Interviewer: What is the starting design, and how does it sit on its target, the large ribosomal subunit protein mL38?

Target: MRVTAPLLSPHQAAQAPEVTYEADEGSLWTLLLTNLDGHLLEPDAEYVHWLVTNIPGNRVTEGQETCPYLPPFPARGSGFHRFAFLLFKQDKRIDFSGDTRPSPCYQLAQRTFHTFDFYKKHQDAMTPAGLAFFQCRWDDSVTRVFHQLLDMREPVFEFVRPPPYHPKQKRFPHRQPLRYLDRYRDSHEPTYGIY

Starting design: GFHMMGISINWKAQQGEMSLDPKARWLINRYIMDMAKDAKSEEEFDRVARRTLRELGFTDEEIDEEMPGALEFYRRELAR

Modelled complex:
């Protein structure tokens, strides 16, 4: 079954958004952004992209940034990833020390997340109050996230052939390394198949 | 920006379609259960669930398709 949901390019989400909601004076809130589809190692796990807790009223920037914002990085060829914003109303100030990630948080293992377990841990002191989905698929800004923020090779789930080249036909079915000795392995280069 | 169920995001977005698989349905069903936590009957749960799905932007036809799964989720949670 398919439903209507916003589409964004990752470039449009390069910075944390302005988030607004109706909040009573003196109320406390938790805002969570999670990627439901994109975990590279664990199919049932998520990546937490943003977690702001103990937010006074609707002033998200005054909240505790328990997990710093990371832009979406849907890997090339992995299709659309579904992201969820979850908003919780807190009954009181909560100690989120068990949920805290480093600042900055650029190791993907540190962003492994299970929304179910997070909510279950805190459910006695907070209730769901907002839910929004959006979808992203790869664009070239994702390469910068992998290389410059995460400092890792960019995974690619589709083979991208180099542009056609019609050289003289060579009869040496030899080592492919001679034709790609300048092949990049560092984190700032796209990954291609060996050809 | 875009607005869904109680939250507004200032990113400029295009309309699109999203598939509902078990993980996305779990989030929706968990949200419905918490909105309907004081429900005394399946009839009261059904009313709250349909309202919640409509606020998320589901059409009446989509709601009718999702309600059997939401009721099954509700029954499982009550049986624990």
């Amino acid at each position: 079954m398919r439903v209507t949901a916003p589409l964004l390019s990752p470039h449009q989400a390069a910075q944390a958004p302005e988030v607004t909601y109706e909040a009573d004076e003196g109320s406390l809130w938790t805002l969570l952004l999670t990627n439901l589809d994109g975990h590279l190692l664990e199919p049932d796990a998520e990546y937490v992209h943003w977690l702001v807790t103990n937010i006074p009223g609707n002033r998200v920037t005054e909240g505790q940034e328990t997990c710093p914002y990371l832009p979406p990085f849907p890997a090339r060829g992995s299709g659309f990833h579904r992201f969820a914003f979850l908003l919780f109303k807190q009954d009181k100030r909560i100690d989120f020390s068990g949920d805290t990630r480093p600042s900055p948080c650029y190791q993907l293992a540190q962003r492994t997340f299970h929304t179910f377990d997070f909510y279950k841990k805190h459910q006695d002191a907070m209730t769901p109050a907002g839910l929004a989905f959006f979808q992203c698929r790869w664009d070239d800004s994702v390469t910068r996230v992998f290389h410059q923020l995460l400092d890792m090779r960019e995974p690619v789930f589709e083979f991208v052939r180099p542009p056609p080249y019609h050289p003289k036909q060579k009869r040496f079915p030899h080592r492919q390394p001679l034709r790609y000795l300048d092949r990049y392995r560092d984190s700032h280069e796209p990954t291609y198949g060996i050809y | 920006g875009f607005h869904m169920m109680g939250i507004s995001i200032n990113w400029k977005a295009q309309q699109g379609e999203m598939s509902l698989d078990p993980k996305a349905r779990w989030l929706i069903n968990r949200y419905i259960m918490d909105m309907a936590k004081d429900a005394k009957s399946e009839e009261e749960f059904d009313r709250v669930a349909r309202r919640t799905l409509r606020e998320l932007g589901f059409t009446d036809e989509e709601i009718d398709e999702e309600m059997p799964g939401a009721l099954e989720f509700y029954r499982r949670e009550l049986a624990r």

Designer: It is an 80-residue minibinder. The structures and binding changes for every variant are computed predictions, not measurements. Its third strand pairs with the target's N-terminal strand, and its second with target E18 and T20. Binder W11 nestles among target L8, P17, F85 and F134, while the first helix lies across target L36, F116 and F133.

Interviewer: Binder M5 touches target L131 and shares a backbone hydrogen bond with it, and binder E66 rests on target M1. Is M5G+E66Y predicted to strengthen or weaken binding?

Designer: Predicted to strengthen it greatly, so this becomes the template. G5 keeps the backbone bond, and Y66 stays on target M1. Glycine may relax the loop, and a ring may suit methionine better than a carboxylate does, but their contributions cannot be separated.

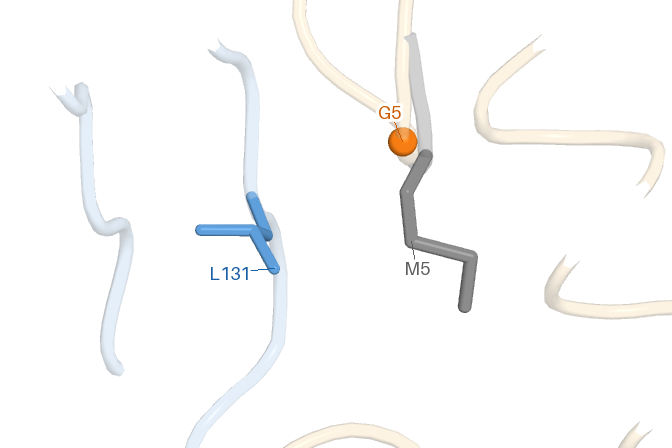
M5G beside target L131, with the old side chain gray, the new orange and the target blue. Dashes in these pictures mark polar contacts in a single prediction; the text goes by what most predictions agree on, which may be fewer bonds.

Interviewer: Binder I7 contacts target F85, L87, G130 and L131, and binder M18 lies against target A5, R82, F133 and Q135. Which way does I7L+M18L move binding?

Designer: Predicted binding hardly moves, and the template stays. Both leucines keep those contacts, with L7 also meeting target Y21 and L18 leaning on target V3. Similar size and hydrophobicity probably make them adequate replacements.

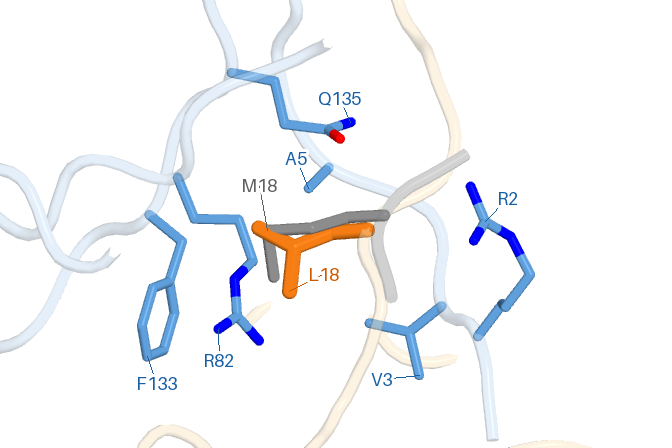
M18L among target V3, A5, R82, F133 and Q135.

Interviewer: In the binder's first helix, K23 touches target L36, and L27 touches target L36 and F133. Weaker or stronger with K23I+L27S?

Designer: Much weaker, by prediction. I23 adds target E46, T115 and F116, but S27 trades leucine's partners for target L131. A small polar serine may leave that hydrophobic patch poorly covered, though either substitution could be responsible.

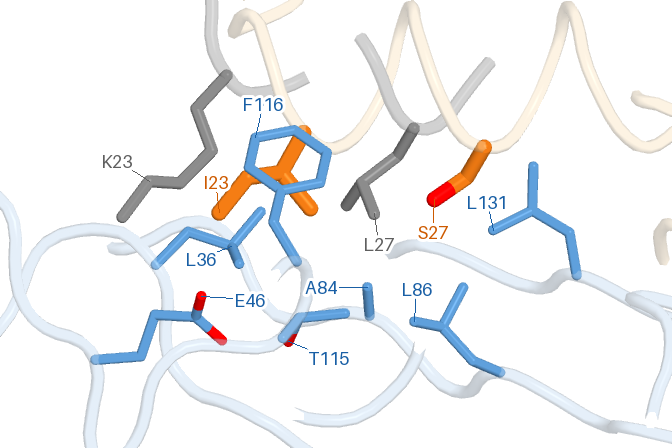
K23I+L27S near target L36, E46, T115, F116 and L131.

Interviewer: Binder F2, in the first strand, sits on target P6, and binder I28, in the first helix, on target F133. What does F2R+I28M do to the interaction?

Designer: It is expected to loosen it sharply. M28 keeps target F133 and adds L131, but binder R2 finds no lasting partner, and binder W11 loses its hold on target Q15 and Y69. Losing the ring against proline is a plausible cause, although it is not isolated.

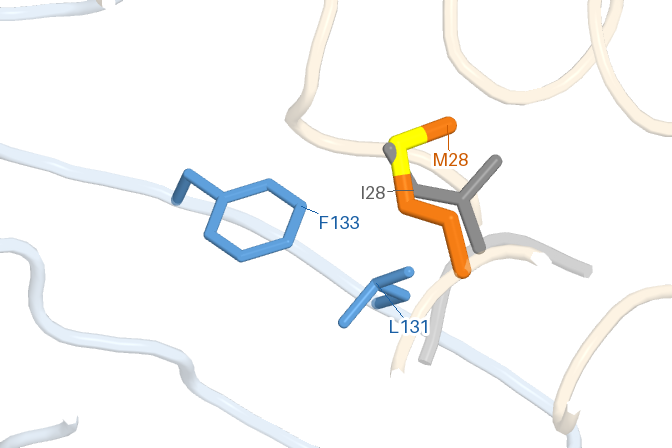
I28M beside target L131 and F133.

Interviewer: Back to binder I7, in the second strand against target F85, L87, G130 and L131. Is I7F predicted to strengthen or weaken binding?

Designer: Predicted to weaken it greatly. The ring keeps those neighbours and adds target V19, Y21 and A132, so lost contacts are not the explanation. Since leucine appears tolerated, I suspect phenylalanine is too bulky or rigid here.

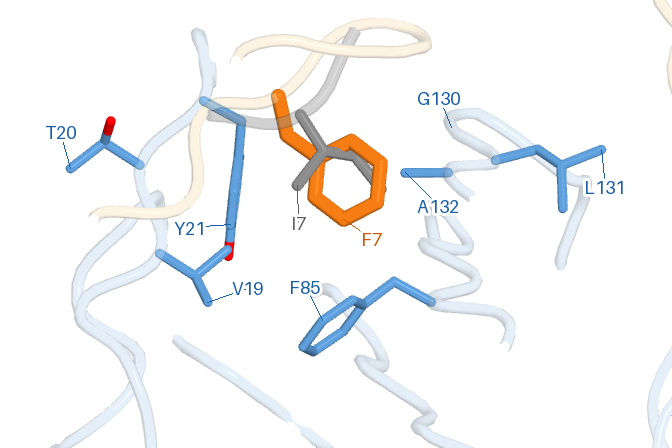
I7F among target V19, Y21, F85, L131 and A132.

Interviewer: Binder G69, in the third helix, has no consistent target contact. In which direction does G69Y take binding?

Designer: Upward: predicted binding improves, and this is the new template. The tyrosine reaches target M1, while binder F58 lets go of it. The ring may help cover the methionine, and replacing glycine may also steady the helix.

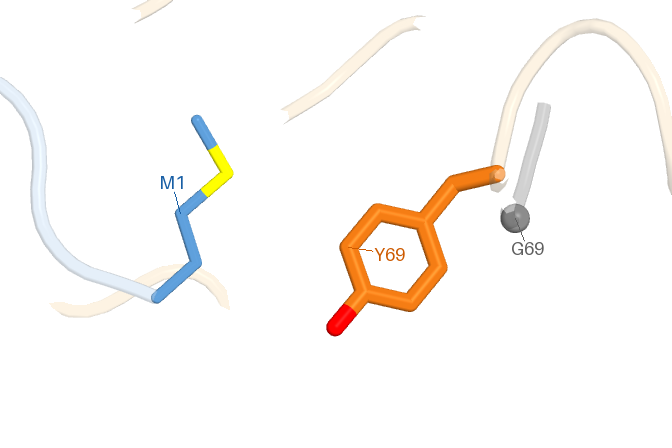
G69Y beside target M1.

Interviewer: The backbone of binder S19 hydrogen-bonds to target R82. In the following loop, binder L20 pairs with the backbone of target M1 and touches M1 and V3. Weaker or stronger with S19V+L20G?

Designer: Far weaker in the prediction. Binder V19 only grazes target R82, and G20 has no stable contact. The pair probably frays this end of the strand pairing.

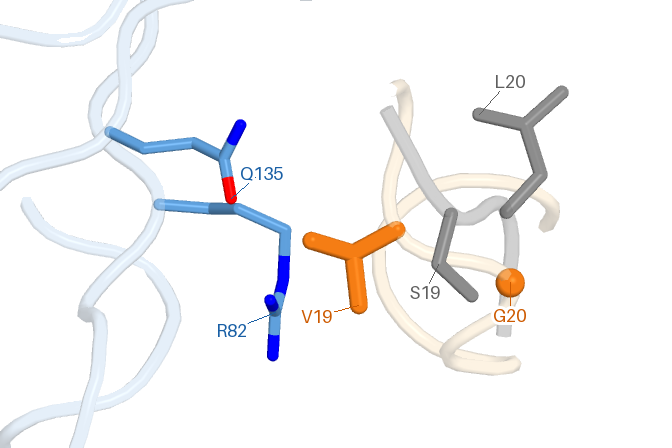
S19V+L20G near target R82 and Q135, with the old binder overlaid on the new pose.

Interviewer: Binder L20 and Y69 both rest on target M1, with L20 also on target V3. What does L20F+Y69F do to the interaction?

Designer: It loosens the modelled interaction considerably. F20 keeps the backbone bond but loses leucine's packing, and F69 comes away from the target. A ring may fit poorly at position 20, or the tyrosine hydroxyl may matter; this design cannot distinguish them.

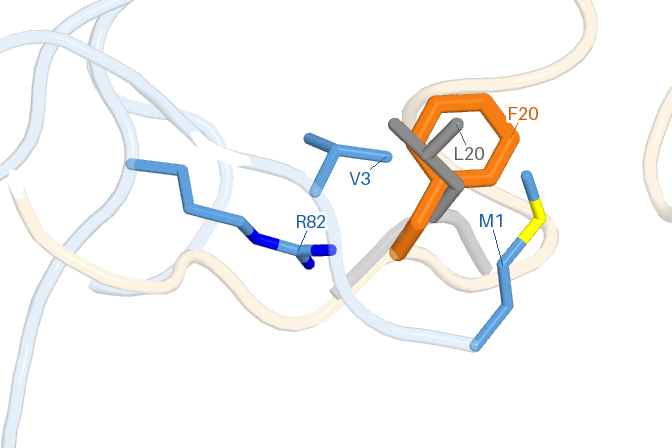
L20F near target M1, V3 and R82.

Interviewer: Binder G5 makes that loop's backbone hydrogen bond to target L131. Is G5N predicted to strengthen or weaken binding?

Designer: Predicted to weaken it greatly. The bond disappears, and N5 merely brushes target A129, G130 and L131. Methionine also makes the bond, so glycine is not essential, but it may adopt this loop's shape most easily.

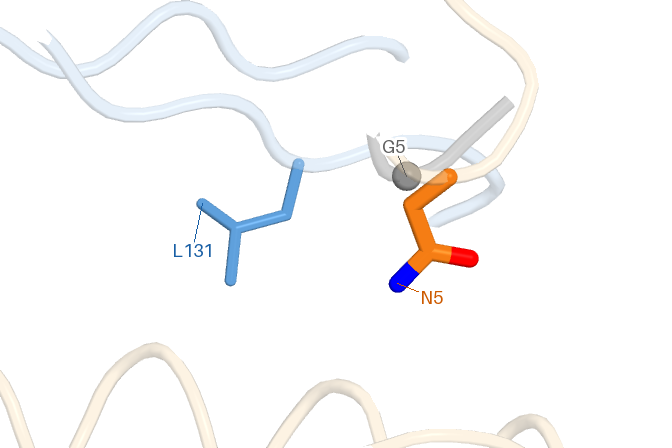
G5N beside target L131.

Interviewer: Binder D34, in the first helix, touches target P128, and binder L56, in the second, touches target L131. Which way does binding go with D34A+L56M?

Designer: Upward, by prediction, and both join the template. A34 stays on target P128, M56 spans target L131 and F133, and binder A24, L27 and I28 gain contacts on those two residues. Removing a charge beside proline could help, as could flexible methionine settling into the hydrophobic patch.

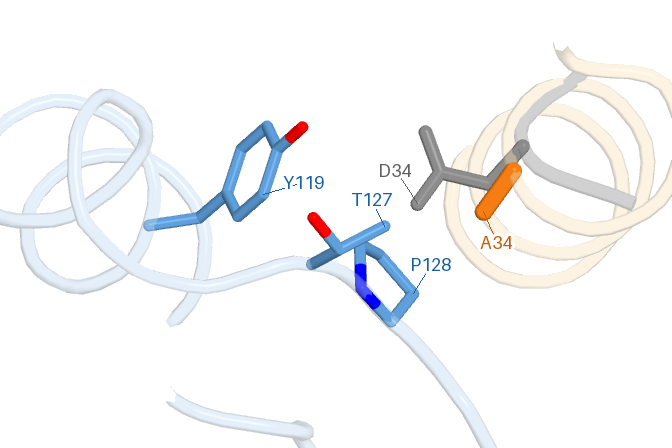
D34A near target Y119, T127 and P128.

Interviewer: Binder E17, in the third strand, forms a salt bridge with target R2, and its backbone bonds to target Q135. Weaker or stronger with E17L?

Designer: Much weaker, as computed. The binder cannot be placed reliably, so there are no new contacts to interpret. Perhaps a branched hydrophobic side chain is ill suited to these polar surroundings.

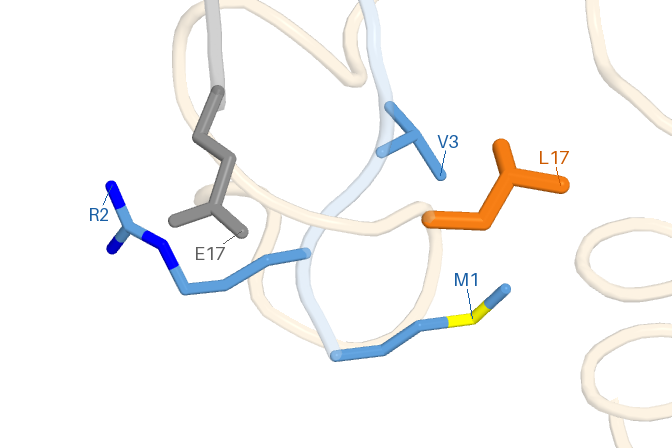
E17L near target M1, R2 and V3, with the variant overlaid on the earlier design's pose.

Interviewer: On the same strand, binder Q15 lies against target T4. What does Q15E do to the interaction?

Designer: Nothing notable; the predicted interaction holds, and the template is unchanged. E15 still meets target T4, suggesting that the similar shape is enough and the charge matters little.

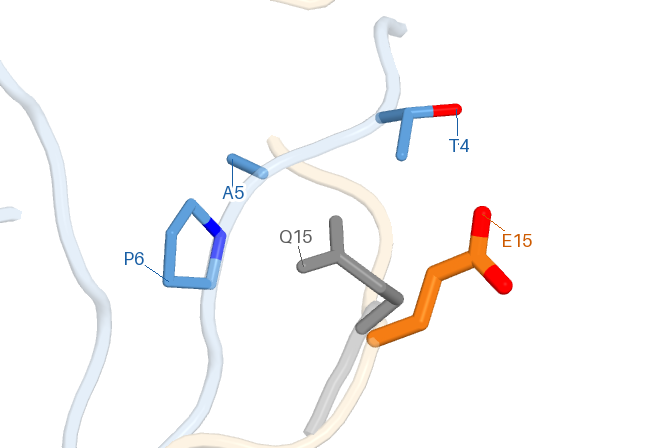
Q15E beside target T4, A5 and P6.

Interviewer: Binder E17 has its salt bridge to target R2, while binder M35, in the first helix, has no regular target partner. Is E17K+M35E predicted to strengthen or weaken binding?

Designer: Neither; predicted binding stays about the same, so the template stands. K17 still lies along target R2 and hydrogen-bonds to target T4, while E35 skims target A129. Unless M35E compensates, the salt bridge looks dispensable. Taken with E17L, this suggests position 17 prefers a long polar side chain of either charge.

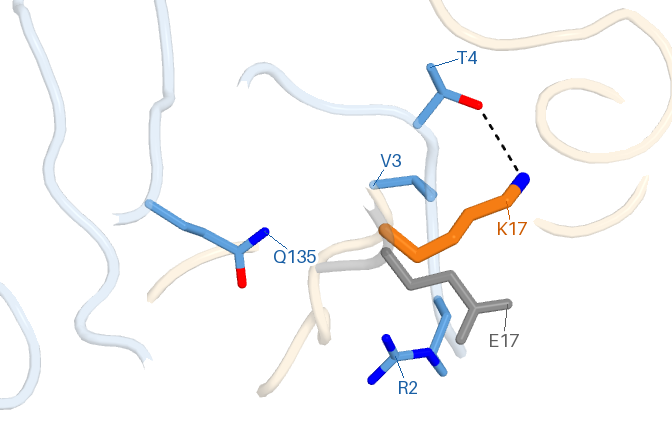
E17K among target R2, V3, T4 and Q135.

Interviewer: Binder Y31, in the first helix, covers target A129, G130 and L131, and binder M56 touches target L131 and F133. In which direction does Y31R+M56F take binding?

Designer: Steeply downward in the prediction. R31 gains a hydrogen bond to the backbone of target A129 but leaves L131, and F56 loses target F133. Thinner hydrophobic cover is the likely cost, from either substitution or both.

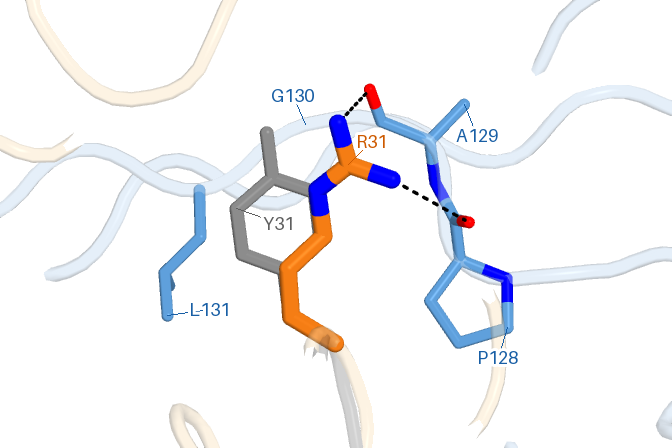
Y31R beside target P128, A129, G130 and L131.

Interviewer: Binder R30, in the first helix, leans on target Y119. Binder E62, in the third, touches target V3 and bonds to the backbone of target T4. Weaker or stronger with R30E+E62Q?

Designer: Neither, as modelled, so the template is kept. E30 only just reaches target Y119 and P128, while Q62 keeps its contacts and adds a hydrogen bond to target T4. Neither original charge seems critical, though opposing effects could cancel.

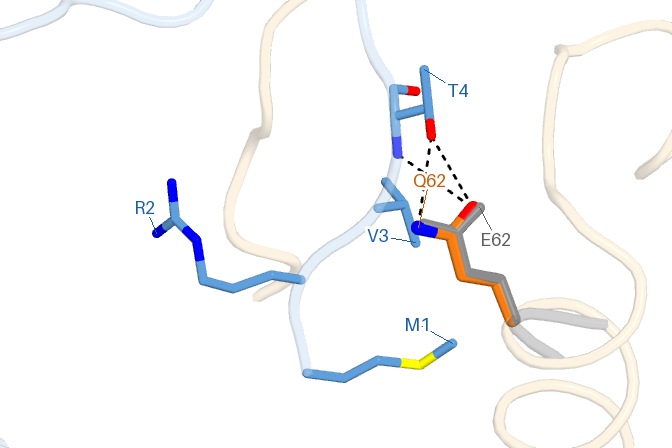
E62Q near target M1, R2, V3 and T4, with the old binder overlaid on the new pose.

Interviewer: Binder G6, in the loop before the second strand, lightly brushes target T20 and Y21. What does G6L do to the interaction?

Designer: It is predicted to loosen it. Leucine makes only glancing contacts, while binder G5 loses its bond to target L131 and binder I7 leaves target F85. The added side chain probably distorts the turn.

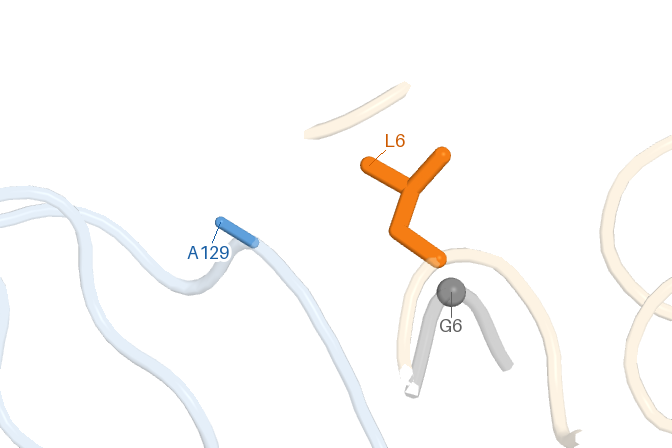
G6L near target A129.

Interviewer: Which design comes out best overall?

Designer: The one carrying M5G+D34A+L56M+E66Y+G69Y. It is predicted to bind far better than the start, with a confidently modelled interface.

Its sequence: GFHMGGISINWKAQQGEMSLDPKARWLINRYIMAMAKDAKSEEEFDRVARRTLREMGFTDEEIDEYMPYALEFYRRELAR

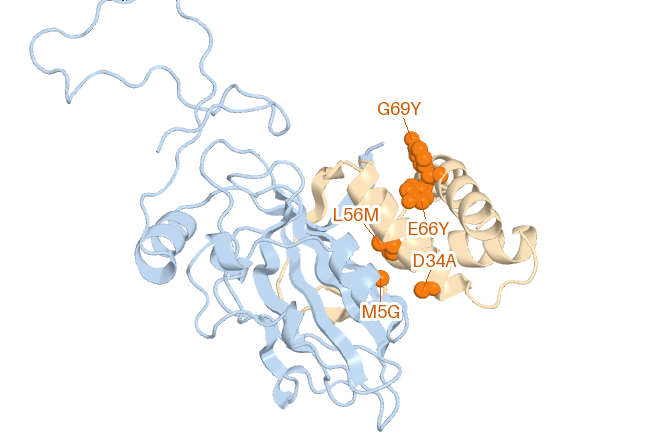
The whole final complex, with the target pale blue, the binder pale orange and side chains that differ from the start as orange spheres.

Interviewer: So what does this target want from a binder?

Designer: The predictions favor backbone pairing along the target's N-terminal strand and at target E18 and T20, with hydrophobic cover over target L131 and F133. Binder L27, I28, Y31 and M56 supply that cover, with A34 on target P128. Binder W11 is extensively packed, though no substitution probes it.

Elsewhere on the binder, they favor glycine at 5 and 6, medium-sized nonpolar side chains at 7 and 18, and a long polar one at 17. Near target M1, they favor leucine at 20 and tyrosines at 66 and 69, although binder Y69 shows no steady contact in the final model. Charge looks negotiable at binder 15, 17, 30 and 62.

They argue against phenylalanine at binder 7, leucine at 17 and filling in the glycine turn. Less certainly, because those substitutions come in pairs, they argue against giving up the packing of binder F2, L20, L27 or Y31. Extra contacts alone do not ensure better predicted binding; the side chain has to suit the site.